# Side-chain swaps in a minibinder for EutQ

The target is ethanolamine utilisation protein EutQ from Roseobacteraceae.

Target sequence: MTMRIVTFLNDGNGGTKLGYKPVELHGPENFLSGTSLMMSDSYPCKRYFFSEIPPGYSSSKDFSSRRQLCVLLSGEIELTSSTGDVQNFVAGNVILLEDVDYERPGRTIRITSEYAARVLAIQLD

Starting minibinder: MPDFEIVVDGDTYTVTGLDPDIEYIAFIINVEDDGDPDDPPFVVLRIPKSGDISLQFVAAKRRR

Backbone model:
Amino acid sequence: MTMRIVTFLNDGNGGTKLGYKPVELHGPENFLSGTSLMMSDSYPCKRYFFSEIPPGYSSSKDFSSRRQLCVLLSGEIELTSSTGDVQNFVAGNVILLEDVDYERPGRTIRITSEYAARVLAIQLD
Amino acid sequence: MPDFEIVVDGDTYTVTGLDPDIEYIAFIINVEDDGDPDDPPFVVLRIPKSGDISLQFVAAKRRR
């Protein structure tokens, strides 16, 4: 099984661009109930933390200081890359942020829900 | 942490393969429909709470 993770990358010009990373889930076939369990590789992490972003928040200077996987736990977020790509996210979506080499206005972030966005950030570095 | 069950649209999925001596934090992650009815509409992102920190995606696929 392959899942696709939305990612933001450096665009080679000091800004950001949209991308996708495939993640393979491999099956050991040792199920008792007729359901196959599939697992990705285990990816090392440094730390994780939770944050809350108030409704109505908007910034055109959003950038990543470290590579991180973000999980949207509640709320709705719009991210726009420097190249003009727009992605909308809802609870249960993940975002891989790898745009750490940043020299010009980065992503635009906008909280689009009427309630706060709550995010788990998993820093990979 | 024992196996746990997730119900999606009346279907029950069991997530297995957890080490009972390790505590995890776990989150339900929506995945895009790939057109395979045996692939679940979600995966579990899990992180051990102790030891070296890592993350892993886990899916329960219906047997064909």
């Amino acid at each position: 099984m392959t899942m696709r993770i939305v990612t933001f990358l450096n665009d080679g010009n000091g800004g950001t661009k949209l991308g996708y990373k495939p993640v393979e889930l491999h099956g050991p076939e040792n199920f008792l109930s007729g359901t196959s369990l599939m697992m990705s590789d285990s990816y090392p992490c440094k730390r994780y933390f939770f944050s809350e972003i108030p409704p109505g928040y908007s910034s055109s200077k959003d950038f990543s200081s470290r590579r991180q996987l973000c999980v949207l736990l509640s709320g709705e977020i719009e991210l726009t890359s420097s190249t003009g790509d727009v992605q909308n996210f809802v609870a249960g979506n993940v975002i891989l942020l790898e745009d750490v080499d940043y020299e010009r206005p980065g992503r635009t972030i906008r909280i689009t829900s009427e309630y706060a966005a709550r995010v788990l950030a998993i820093q990979l570095d | 942490m024992p196996d746990f069950e997730i119900v999606v649209d009346g279907d029950t999925y069991t997530v297995t393969g957890l080490d009972p001596d390790i505590e995890y934090i776990a989150f339900i992650i929506n995945v895009e429909d790939d057109g395979d009815p045996d692939d679940p509409p979600f995966v579990v992102l899990r992180i051990p709470k102790s030891g070296d920190i890592s993350l892993q995606f886990v899916a329960a696929k219906r047997r064909r």

All the structures and binding effects described here come from computation rather than measurement.

Step 1. Q: Does N30F leave predicted binding intact? A: No, it impairs it. The swap replaces a small polar amide in a binder loop with a large aromatic ring. Neither version can be placed reliably on EutQ, so contacts cannot explain the loss. The starting design remains the template, the best design so far and the one that receives the next swap.

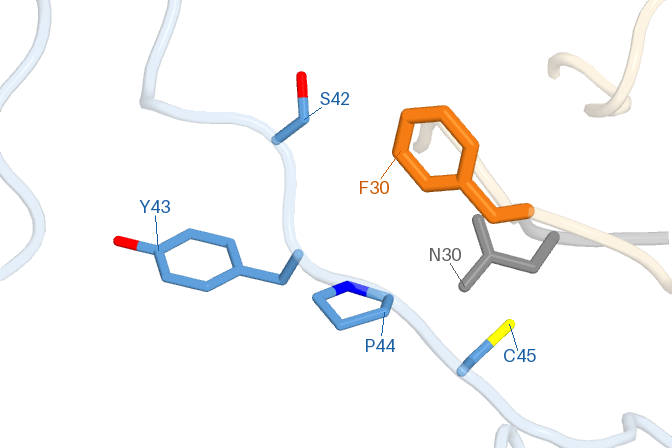
N30F near target Ser42, Tyr43, Pro44 and Cys45, with the old binder laid onto the new pose, the old side chain in gray, the new one in orange and target residues in blue. Dashes in these pictures mark polar contacts in a single prediction; the text follows the consensus of the predictions, so the two can differ.

Step 2. Q: Does the F57M variant enhance modelled binding to EutQ? A: No, it reduces it. Position 57, in the binder's fifth strand, trades a rigid ring for a flexible, sulfur-containing chain. Both are hydrophobic, but without a trustworthy complex for either, their partners are unknown. The template keeps Phe57.

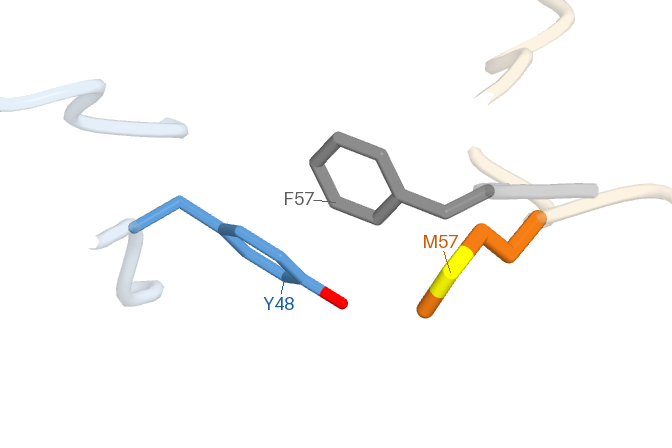
F57M beside target Tyr48, with the old binder laid onto the new pose.

Step 3. Q: What happens to affinity when F57I is introduced into the binder? A: Predicted affinity falls. Isoleucine generally suits a strand, so the result hints that strand preference alone is not enough here. The binding geometry is still uncertain, and the swap is dropped.

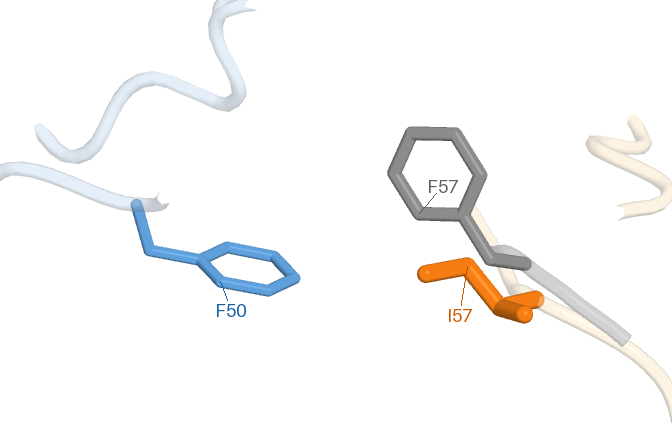
F57I beside target Phe50, with the old binder laid onto the new pose.

Step 4. Q: If the binder carried F57L, would its binding get stronger? A: No, it is expected to weaken instead. Again there are no dependable contacts to read. Leucine, isoleucine and methionine all trail phenylalanine, which suggests that the ring's size or flat shape matters. The template is unchanged.

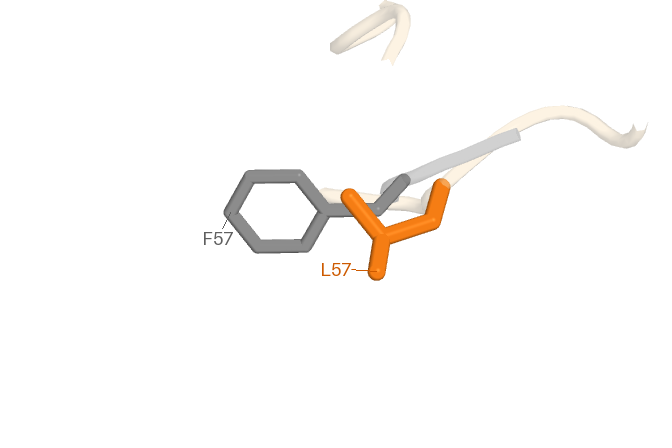
F57L, with the old binder laid onto the new pose and no target residue near enough to draw.

Step 5. Q: Does D39Y leave binding intact? A: Yes, and it greatly improves predicted binding. With aspartate in this loop, the binder has no clear placement. With tyrosine it settles onto EutQ, and the new residue rests against target Met1 and Met38. An aromatic ring probably suits these nonpolar methionines better than a carboxylate, which is costly to take out of water. The D39Y variant becomes the template.

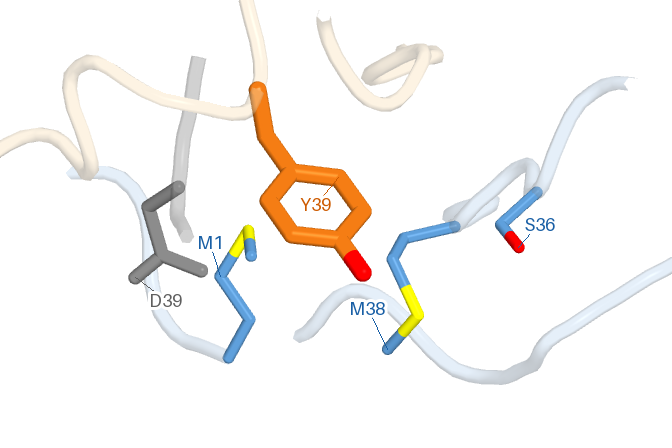
D39Y with target Met1, Ser36 and Met38.

Step 6. Q: Does adding F57D enhance binding to the target? A: No, it sharply reduces computed binding. In the template, binder Phe57 nestles among target Met3, Ile5, Val23, Tyr43 and Leu69, and also touches target Ser40, with which its backbone forms hydrogen bonds. Aspartate would leave much of this mostly hydrophobic pocket empty while burying a charge, a likely reason the variant has no convincing fit. Phe57 stays.

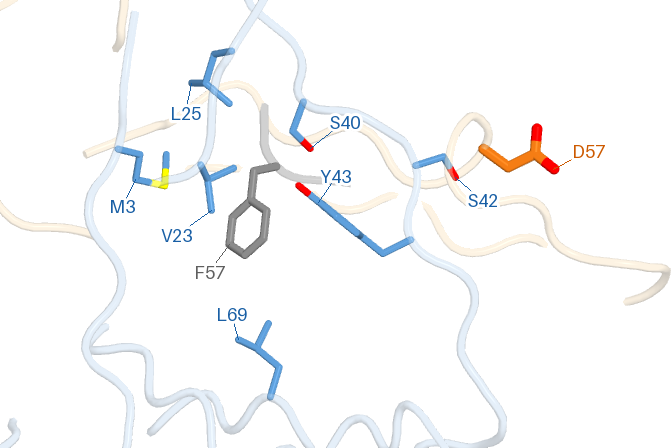
F57D laid onto the template's pose, among target Met3, Val23, Ser40, Tyr43 and Leu69.

Step 7. Q: What happens to affinity when F57L is introduced now that the binder carries Tyr39? A: Predicted affinity falls steeply, and the binder's placement becomes uncertain. Leucine adds no charge, but it probably cannot fill the space between target Met3, Val23, Tyr43 and Leu69 as the ring does. It trails phenylalanine both with and without D39Y, and is again set aside.

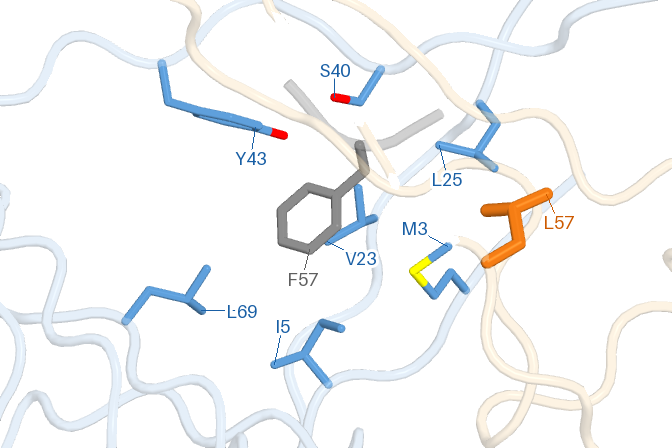
F57L laid onto the template's pose, among target Met3, Ile5, Val23, Tyr43 and Leu69.

Step 8. Q: If the binder carried F57R, would it bind more strongly? A: No, modelled binding would be far weaker. Arginine has plenty of reach, but it would bring a charged tip to the nonpolar target residues around binder Phe57, and no reliable complex emerges. The pocket seems to require bulk, shape and hydrophobicity together. The template keeps its phenylalanine.

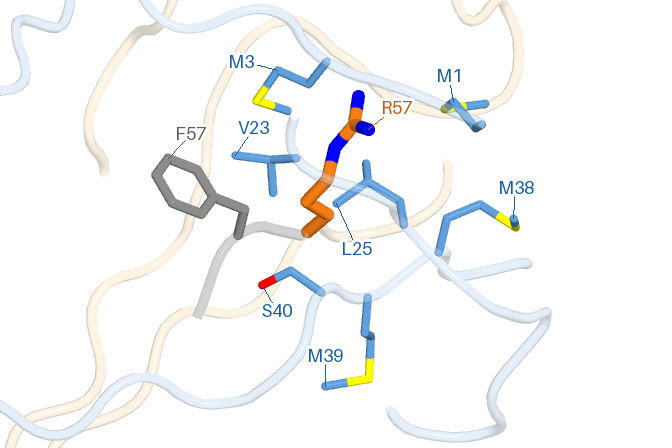
F57R laid onto the template's pose, near target Met1, Met3, Val23, Met38 and Ser40.

Step 9. Q: Does I53E leave binding intact? A: No, it severely impairs predicted binding. Binder Ile53 lies in a loop against target Cys45, Lys46, Arg47 and Tyr48, with a backbone hydrogen bond to that cysteine. Glutamate might look like a natural partner for the lysine and arginine, yet the variant loses its defined position. Nonpolar contact probably matters more here than the chance of a salt bridge, and Ile53 is retained.

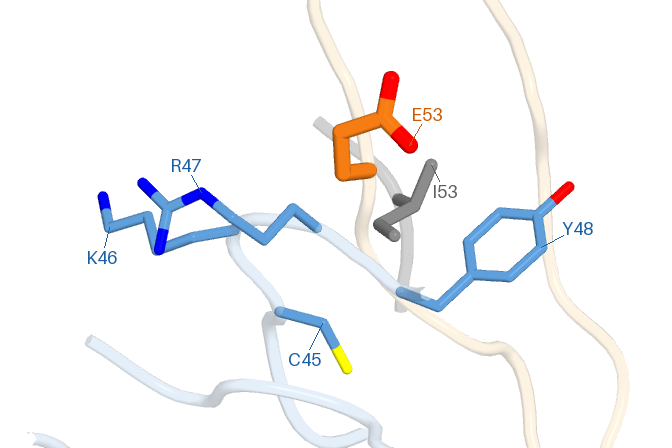
I53E laid onto the template's pose, beside target Cys45, Lys46, Arg47 and Tyr48.

Step 10. Q: Does the I29R variant enhance binding to EutQ? A: No, it greatly reduces modelled binding. Ile29, in a binder loop, leans on target Val94, pairing two branched hydrocarbon side chains. A long, charged arginine is probably a poor match for that surface, though its own contacts cannot be assigned with confidence. The swap is not carried forward.

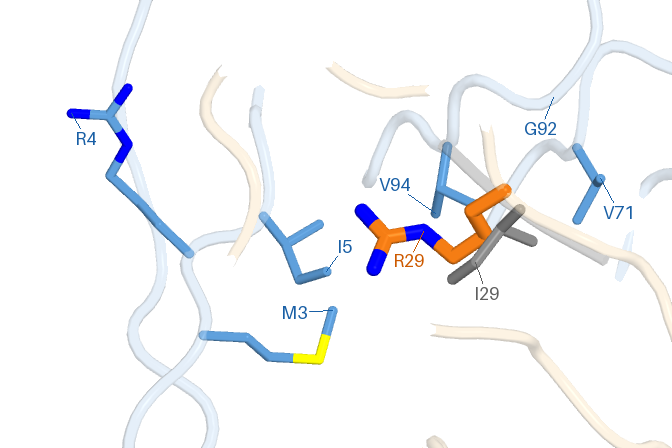
I29R with target Met3, Arg4, Ile5, Val71, Gly92 and Val94.

Step 11. Q: What happens to affinity when L55M enters the binder? A: Predicted affinity holds about steady. Leu55, in the binder's fifth strand, contacts target Tyr43, Cys45, Leu69 and Ile122, and shares a backbone hydrogen bond with the tyrosine. Methionine keeps that bond and the contacts with target Tyr43 and Cys45 but loses the others, while binder Ile53 parts from target Lys46. The site appears to tolerate another hydrophobic chain of similar size. With no clear gain, the template keeps Leu55.

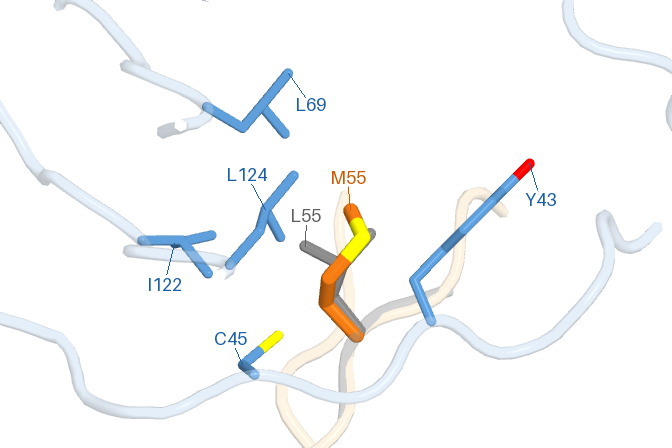
L55M with target Tyr43, Cys45, Leu69, Ile122 and Leu124.

Step 12. Q: If the binder carried I29E, would its binding get stronger? A: No, it is predicted to weaken drastically. Glutamate replaces the isoleucine that meets target Val94, and the binding arrangement becomes unclear. Since positive and negative residues both fare badly here, the likely problem is the loss of a nonpolar contact, whatever the sign of the charge. Ile29 stays in the template.

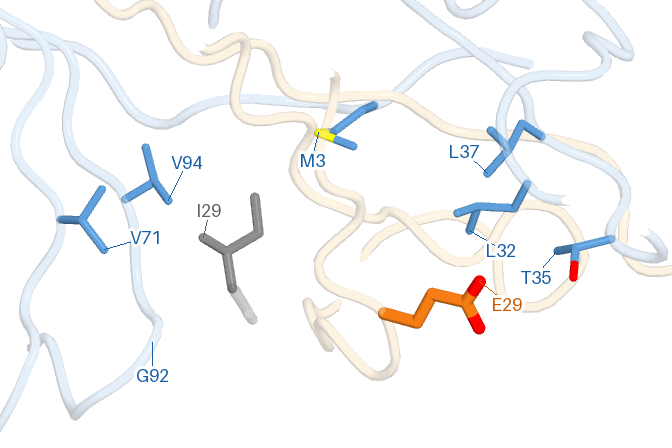
I29E laid onto the template's pose, near target Met3, Leu37, Val71, Gly92 and Val94.

Step 13. Q: Does I25K leave binding intact? A: Yes, and computed binding improves. Ile25, in the binder's third strand, only grazes target Tyr48, whereas lysine lies against it. Its longer chain can plausibly reach the ring while leaving the charged end in water. Elsewhere, binder Phe4 and Ile6 gain contacts with target Met39 and Leu37 respectively, and binder Phe27 loses touch with target Leu73, so the benefit may not be wholly local. The template is now I25K/D39Y.

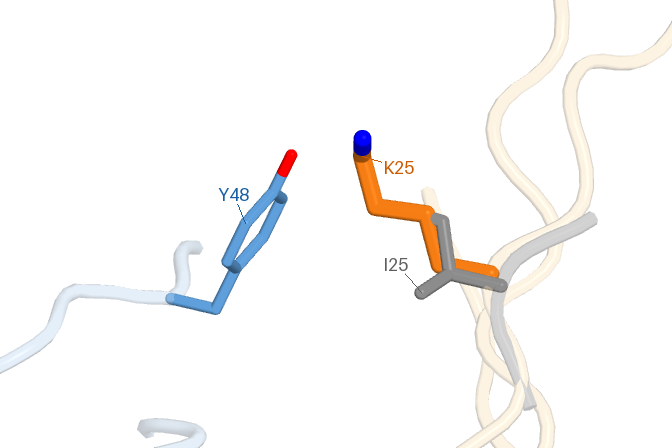
I25K beside target Tyr48.

Step 14. Q: Does the I28P variant enhance binding to the target? A: Yes, it greatly enhances predicted binding. Local contacts do not explain this, since either residue in the binder's third strand merely brushes target Gly92. Farther away, binder Pro2 picks up target Glu29 and Phe31, binder Glu5 also reaches that phenylalanine, and binder Gln56 loses target Met39. Proline restricts the backbone and may shift how the binder sits. The swap joins the template.

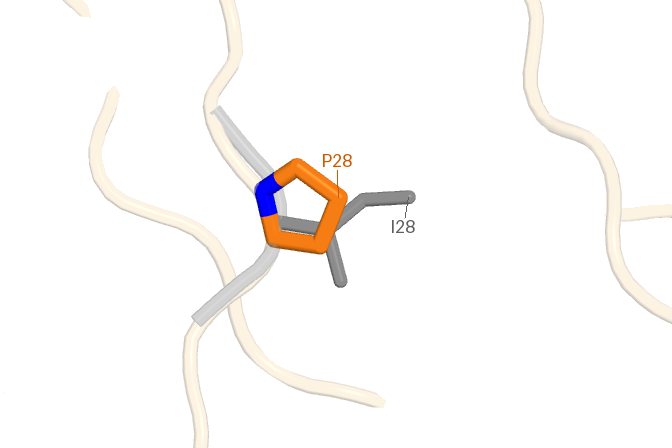
I28P, with no target residue near enough to draw.

Step 15. Q: What happens to affinity when L55K is introduced? A: Modelled affinity plunges, and the complex is no longer well defined. Binder Leu55 is surrounded by target Tyr43, Cys45, Leu69 and Ile122. Methionine, also long and flexible, is tolerated at this position, so lysine's charge is the probable cause. The template retains leucine.

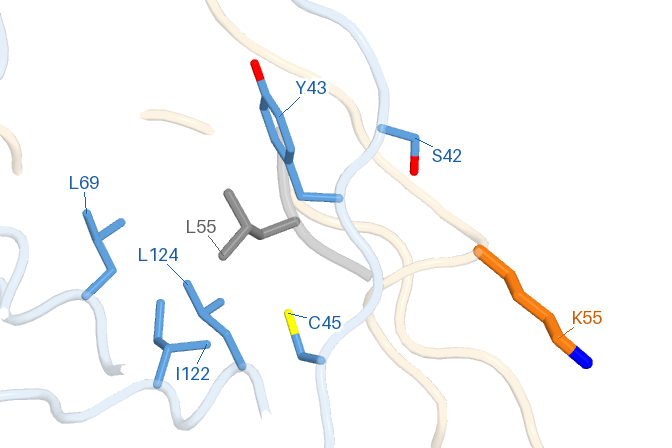
L55K laid onto the template's pose, among target Tyr43, Cys45, Leu69, Ile122 and Leu124.

Step 16. Q: If the binder carried V58E, would it hold the target more tightly? A: No, binding is expected to be much weaker. Val58, in the binder's fifth strand, sits against target Leu37 and Met39, while the glutamate variant cannot be positioned reliably. Valine favors strands and matches these greasy neighbors, and glutamate probably gives up both advantages. The swap is dropped.

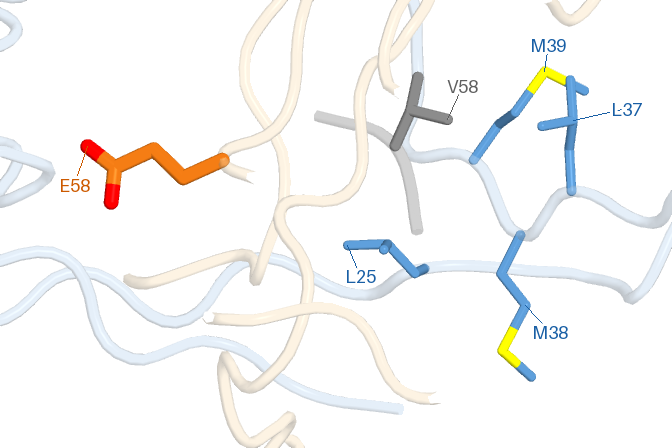
V58E laid onto the template's pose, near target Leu25, Leu37, Met38 and Met39.

The best design overall is I25K/I28P/D39Y, which ranks far above the start and has a confidently predicted interface.

Its sequence: MPDFEIVVDGDTYTVTGLDPDIEYKAFPINVEDDGDPDYPPFVVLRIPKSGDISLQFVAAKRRR

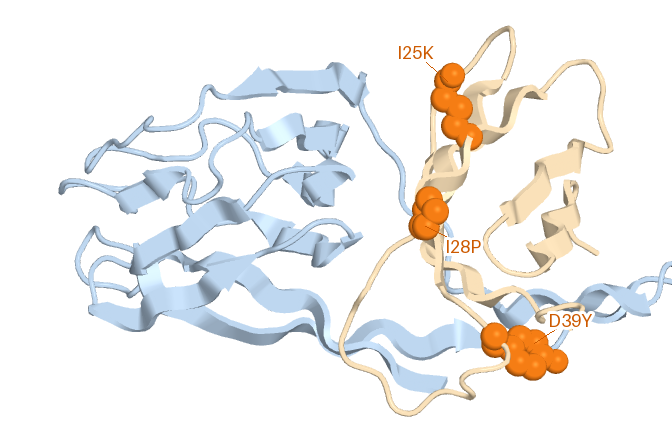
The whole final complex, with EutQ in pale blue, the binder in pale orange and the I25K/I28P/D39Y side chains as orange spheres.

Against EutQ, the predictions favor a binder that combines backbone hydrogen bonds with well-fitted hydrophobic side chains. In and around the fifth strand, binder Ile53, Leu55, Phe57, Ala59 and Lys61 pair with the backbone of target Cys45, Tyr43, Ser40, Met38 and Ser36 respectively. Binder loop residues Asn30, Glu32 and Asp34 do the same with target Gly92, Arg4 and Thr2.

The favored binder side chains are phenylalanine at 57, leucine or methionine at 55, and branched nonpolar residues at 29, 53 and 58. The predictions also prefer tyrosine at 39 against target Met38, lysine at 25 against target Tyr48, and proline at 28, whose effect may be indirect.

They argue against replacing binder Phe57, even with the other hydrophobic residues tried, and against charged side chains at 29, 53, 55, 57 and 58, including glutamate at 53 despite its positively charged neighbors on the target.